Editing a minibinder against a DUF3237 domain-containing protein

The target is a DUF3237 domain-containing protein, and the sequence used here may be just one domain of it: MSYEKIFEYDLEITSVIEYGASMEAVLAGRQSVPLHGAQFDVALAGSIKGRMTGTIRGIDYMRVRADGRRELDLRATIETEDGSRIAFSADGVGTPRDGEPIVDLAVKIDLTTAAAGYAWINARPAWGAGYANLATGKIHIDAYLH

The starting binder is a helical minibinder of 92 residues: NSEEQLRRVISIMEDISREKGISYEKIERRFESIMASESSEEFQAKSQELSDYLIEEAKKRNNTKGLGDLMSGLYFGILQLRNLRREERARQ

In silico complex, binder last:
């Protein structure tokens, strides 16, 4: 048994929808996270390459818990260069690094498509590891098939 | 509005300068370079330059505690300011 890297993707944060709490204030430590948590809808766009190549665009419905934990919930569309669309979801956790605006990411990736050329994605779960640079809004993930 | 958002960004830059002992003028100059960017690629490159500068200066001073949070807040503050100004320009 072994795992196989199937693709990598790079995303940029393009905008944030806030629900009463300011993202800059929460991240800067100037506003405490409410006991019920804070919601941020983080729009993301970028590219994917590997066993599929194309664009990826979506929203991370990210929740910050009162203890500071960041729960990731990305829903996105992959549009491949050969004309297929793949439904993409990723959920997981981020672990901040000390003294740097880098968050290490570990995510479970679910992919769904009826496109015959990509049937291999429906057979096994996928996972990803990477990082987000919160000082530049860039995210990078390497994805693996189990 | 963009004026209120600018004040918030300034306040974070002031905190970084005060807490880390980094020149406010040098932070502000890099912030102005970011705001003057015309493309997403330039915006990202200038944001990286500010990030590298703050990390390097804080490391020189052995004073990196909490820097990631302040830098993350600064970036999202700047992103929001840029988006608000683009929206205001588009309405005119």

The site combines a target helix carrying M23, E24, L27 and A28, the nearby R30, strand residues between E12 and E18, a loop from R97 to P101, and a turn within N133 to K138. The binder lays helix 4 across this surface, with helix 1 beside target E24 and R30 and helix 3 beside target T136.

Every structure and change in binding described here is computed, and none is measured. Each design is made from, and compared with, the best one so far, called the baseline.

1. What the S72Y/N83D variant does to predicted binding, relative to the starting baseline, is reduce it sharply. On helix 4, binder S72 originally rests against target L27 and L134, while N83 hydrogen-bonds to the backbone of target T14. The variant cannot be placed reliably. Tyrosine may be too large, and aspartate lacks asparagine's hydrogen-bond donor, but either edit could be responsible. Neither is kept.

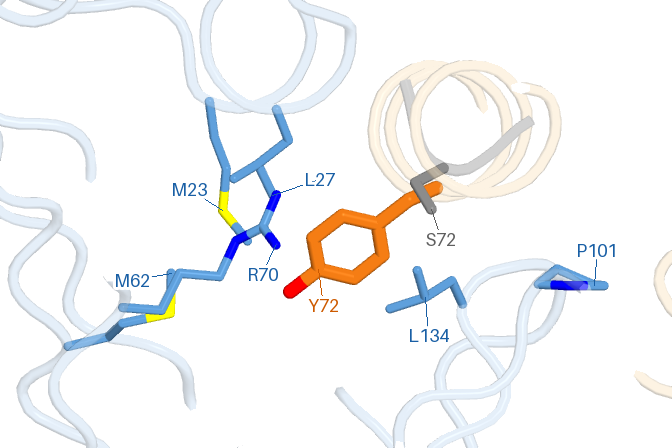
S72Y near target L27, P101 and L134, with the old side chain in gray, the new one in orange and target residues in blue. Each close-up shows one of several predicted models, with close polar atoms joined by dashes; the text follows the consensus of the predictions, so the two can differ.

2. R8S/G73N on the target: a large predicted impairment. Binder R8, on helix 1, forms a salt bridge with target E24 that serine cannot reproduce. Binder G73, on helix 4, just grazes target E24, L27 and A28, where a side chain might not fit. No dependable complex emerges to separate these explanations, and the baseline stands.

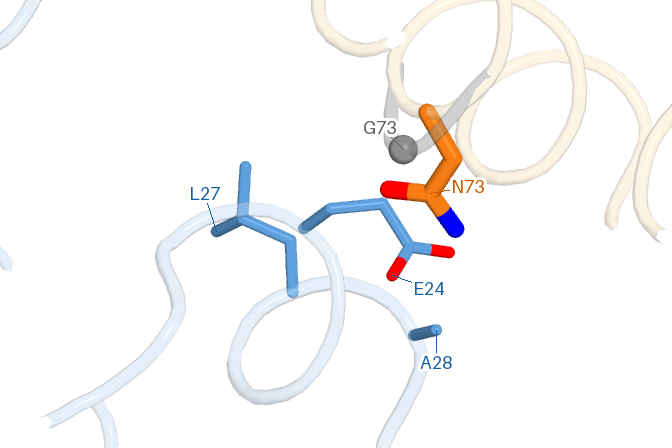
G73N beside target E24, L27 and A28.

3. If the binder undergoes G73K, its complex with the target is expected to form far less readily. This time the glycine changes alone, and again the binding geometry is uncertain. Its faint contact with the target helix probably marks a close approach with little spare room, even for a lysine that could complement target E24. Glycine stays.

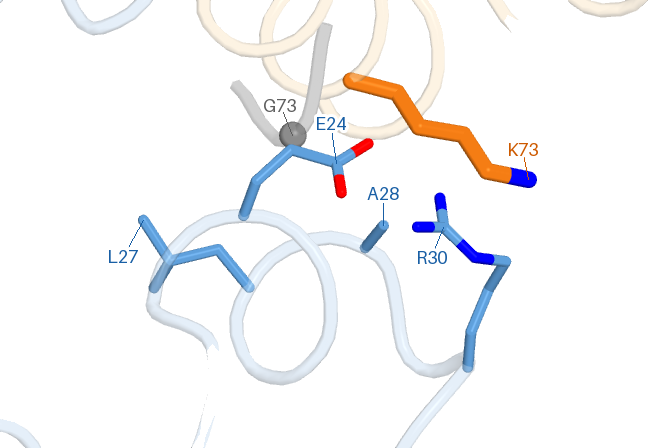
G73K with target E24, L27, A28 and R30.

4. After D69L/F76Y, the binder is predicted to hold on to the target much more loosely than the baseline does. On helix 4, binder D69 leans on target A28, and F76 nestles among target I13, V16, M23, E24, L27 and L134. An added hydroxyl may suit that largely nonpolar patch poorly, but with paired edits and no trustworthy placement, the cause remains open. Both are dropped.

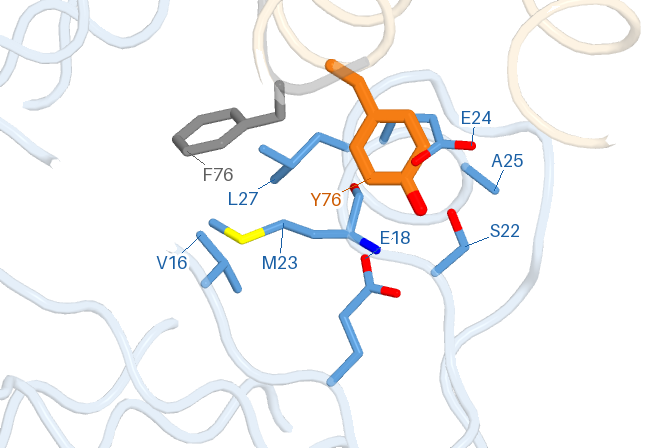
F76Y, laid onto the earlier design's pose, near target V16, E18, M23, E24 and L27.

5. For the F76I variant, the predicted binding affinity improves greatly. Isoleucine retains only target M23 and E24 from phenylalanine's broad patch. Elsewhere, binder Q5 gains a hydrogen bond to target E24 and binder R8 settles against it, while binder S11 loses a backbone hydrogen bond with target R30. A smaller nonpolar side chain may let the neighboring helices seat better. This design becomes the baseline.

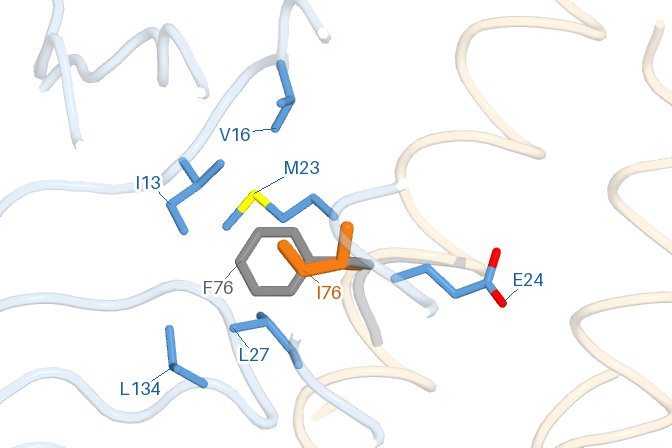
F76I among target I13, V16, M23, E24, L27 and L134.

6. What S72T does to modelled binding, relative to the new baseline, is reduce it greatly. Threonine meets target L27 and L134 just as serine does. Binder R8 loses its packing against target E24, yet binder Q48 and D69 gain polar links to target N133 and R70, so the contacts do not explain the result well. The extra methyl group may crowd a tight spot. Serine stays.

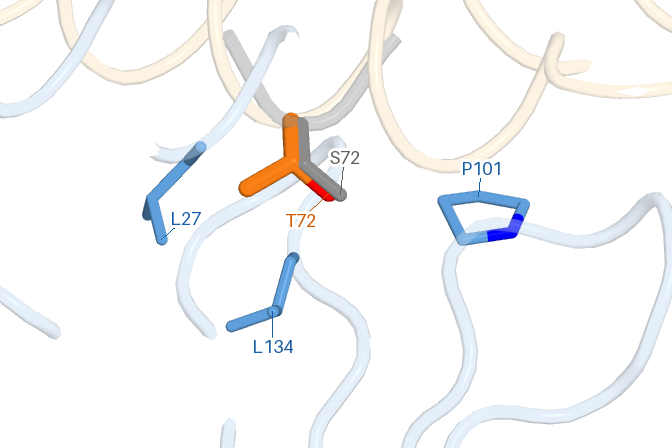
S72T beside target L27, P101 and L134.

7. G73Y on the target: a severe impairment in computed binding. A bulky ring replaces the glycine that skims target E24, L27 and A28, and no convincing bound arrangement results. Asparagine, lysine and tyrosine differ widely in chemistry, so lack of space is the simplest inference covering all of them. The baseline is unchanged.

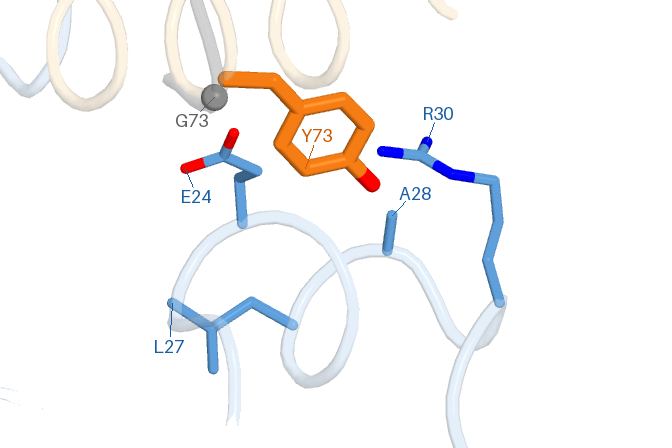
G73Y with target E24, L27, A28 and R30.

8. If the binder undergoes Y75Q, the complex is predicted to form about as readily. Binder Y75, on helix 4, lies along target L134 through G137 and hydrogen-bonds to the backbone of T136. Glutamine covers only target L134 and A135 but bonds to the backbone of A135. That substitute bond, with new ones to target N133 and D98 elsewhere, may offset the lost ring. The baseline keeps tyrosine.

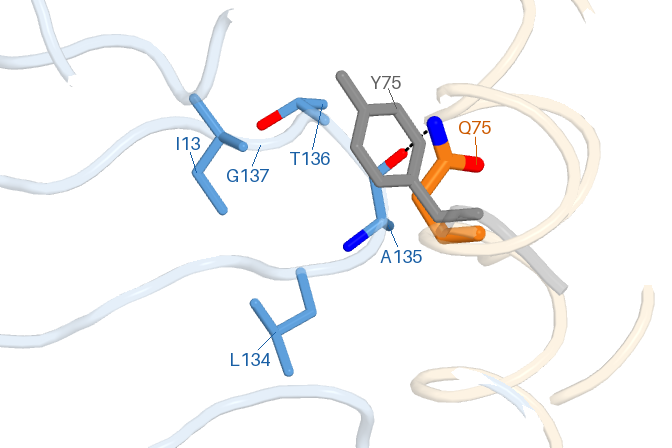
Y75Q beside target L134, A135, T136 and G137.

9. After M71K, the modelled binder holds on more loosely than the baseline does. Binder M71, on helix 4, spans target P101 and A135, whereas lysine reaches only A135. Helix 1 also gives up contacts with target E24 and R30. A charged tip is plausibly a poor match for the nonpolar surfaces of proline and alanine. The edit is discarded.

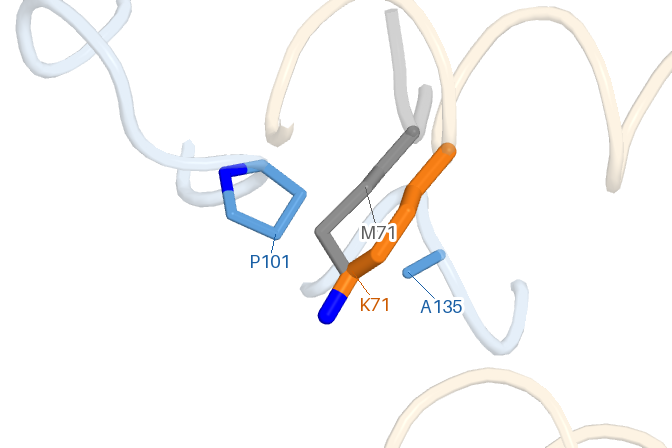
M71K with target P101 and A135.

10. For the Y75I variant, the computed affinity declines steeply. Like glutamine, isoleucine touches target L134 and A135, but its side chain cannot hydrogen-bond to the turn. Binder Q44 also loses its bond to the backbone of target T136. Taken with Y75Q, this suggests that a polar link to the target backbone matters more here than an aromatic ring. Tyrosine remains.

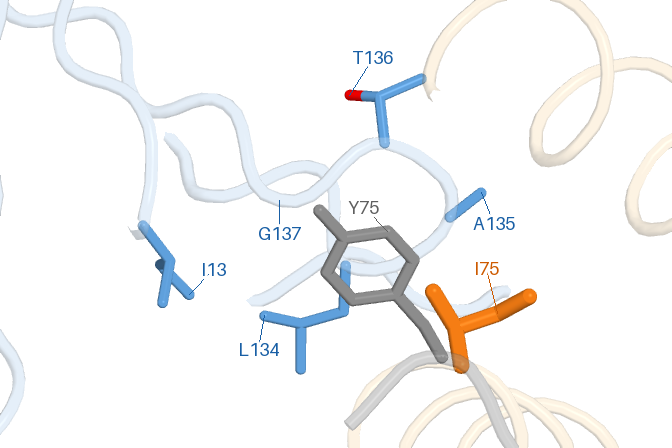
Y75I beside target L134, A135, T136 and G137.

11. What S47F does to predicted binding is reduce it substantially. On helix 3, binder S47 sits against target T136, while phenylalanine contacts A135 instead. Binder Q44 loses its bond to target T136 and its packing against K138, and binder Q5 loses its bond to target E24. The ring may wedge helix 3 away from the turn. It is not carried forward.

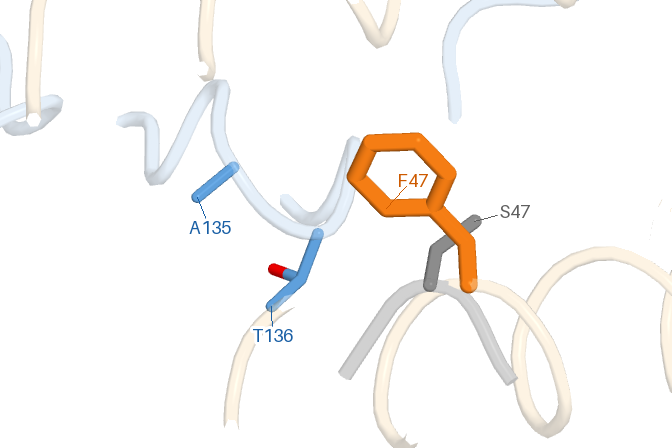
S47F near target A135 and T136.

12. Q44W on the target: a predicted impairment. Binder Q44, on helix 3, hydrogen-bonds to target E12 and the backbone of T136. Tryptophan lies against target T136 and K138 without those bonds, and the bond from binder S40 to target E12 disappears too. This polar edge seems to suit an amide better than a large ring, and glutamine stays.

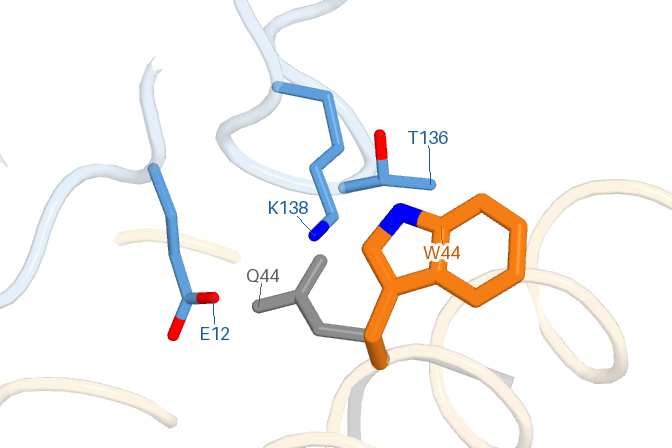
Q44W with target E12, T136 and K138.

13. If the binder undergoes T64N/Q80K, the complex is expected to form more readily. On helix 4, binder Q80 hydrogen-bonds to target E18, whereas lysine forms salt bridges with E18 and E24, a natural match for this acidic patch. In the binder loop, N64 presses on target G99, which threonine only brushes. Some contacts with target E24, R30 and T136 lapse elsewhere. This comparison alone cannot divide the credit, and both edits enter the baseline.

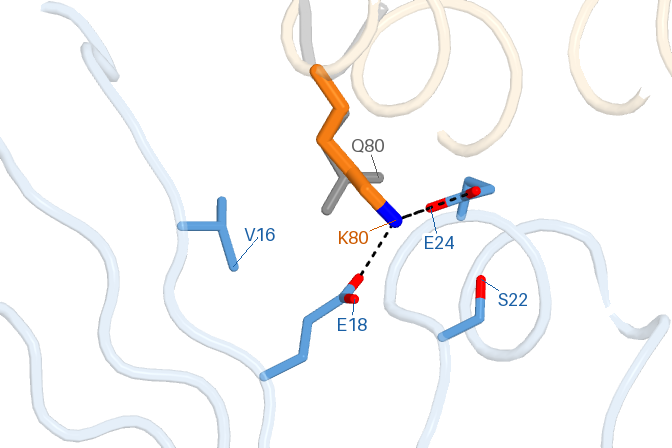
Q80K near target V16, E18, S22 and E24.

14. After G68F/D69V, the binder is predicted to hold on far more loosely than the baseline does. Near the start of helix 4, binder G68 lightly meets target G99, E100 and P101, and binder D69 rests on target A28. Phenylalanine could collide with the loop, and branched valine could fit poorly, but the variant's position is too uncertain to tell. Neither edit is kept.

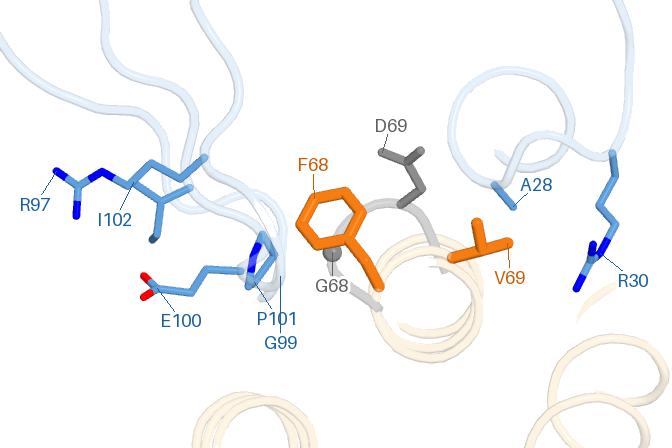
G68F/D69V, laid onto the earlier design's pose, near target A28, G99, E100 and P101.

15. For the N64T variant, the predicted affinity improves. The restored threonine makes only glancing contact with target D98 and G99, while binder G66 and G68 gain backbone hydrogen bonds with D98. Giving up asparagine's contact with target G99 may let the loops align better. The reversal becomes the baseline. It differs from design 5 only by Q80K, which isolates lysine as the helpful edit of the earlier pair.

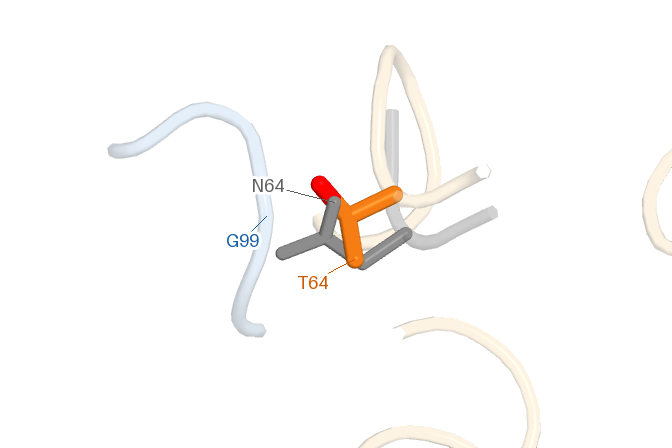
N64T beside target G99.

16. What D69G/M71I does to computed binding is improve it. Binder G69 makes a backbone-to-backbone hydrogen bond with target A28, which aspartate simply rests against. Binder I71 touches target P101 and A135, whereas methionine in this baseline reaches only P101. A closer approach and better nonpolar fit may outweigh the lost salt bridge between binder R8 and target E24. Neither edit is tested alone, and both join the baseline.

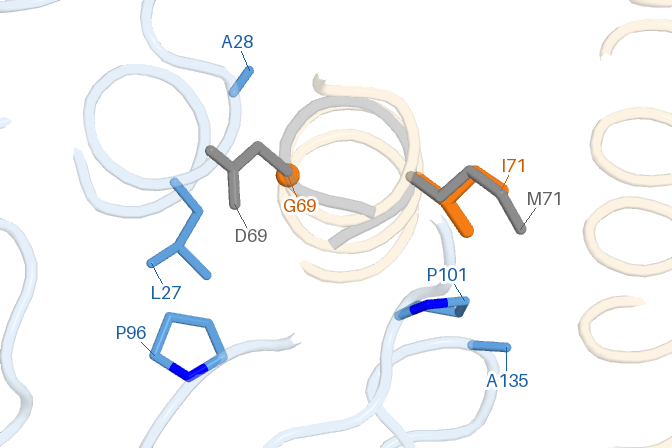
D69G/M71I with target L27, A28, P101 and A135.

17. G68V/I76Y on the target: a large predicted impairment. Binder V68 presses against target G99, E100 and P101, and the backbone bonds from binder G66, L67 and G68 to target D98 vanish. Binder Y76 keeps target M23 and E24, adding V16 and a hydrogen bond to E18. Valine may pry the loop away, or the ring may undo isoleucine's advantage, or both. The baseline stands.

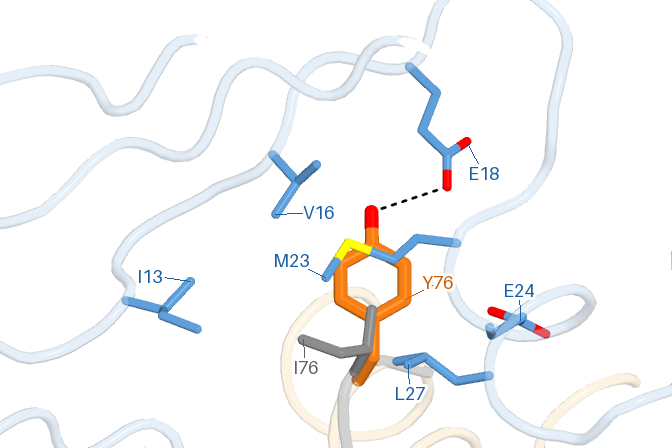
I76Y among target V16, E18, M23 and E24.

The best design overall is design 16, which carries D69G/M71I/F76I/Q80K and is predicted to bind far better than the starting binder. Its sequence is: NSEEQLRRVISIMEDISREKGISYEKIERRFESIMASESSEEFQAKSQELSDYLIEEAKKRNNTKGLGGLISGLYIGILKLRNLRREERARQ

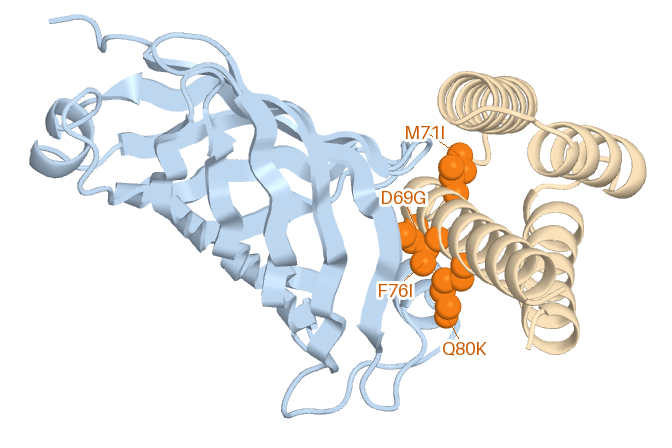
The whole final complex, with the target in pale blue, the binder in pale orange and side chains that differ from the start as orange spheres.

The predictions favor a binder whose helix 4 lies close to the target and carries most of the interface. That means serine at 72, against target L27 and L134, and glycine at 73. Glycines at 68 and 69 make backbone bonds with target D98 and A28, although the evidence for them comes only from paired edits. Compact, nonpolar isoleucine suits binder position 76, beside target M23 and E24, and a nonpolar side chain suits 71, against target P101 and A135.

Around this core, the predictions favor polar partners: lysine at binder position 80 for target E18 and E24, tyrosine or glutamine at 75 for the backbone of the target turn, and glutamine at 44 for target E12. The modelled complex also retains binder S11 and D15 on target R30, and binder N83 on target T14. The changes to avoid are added bulk at binder positions 47, 72, 73 and probably 68, an aromatic ring at 76, lysine at 71, and side chains that forfeit the hydrogen bonds at 44 or 75.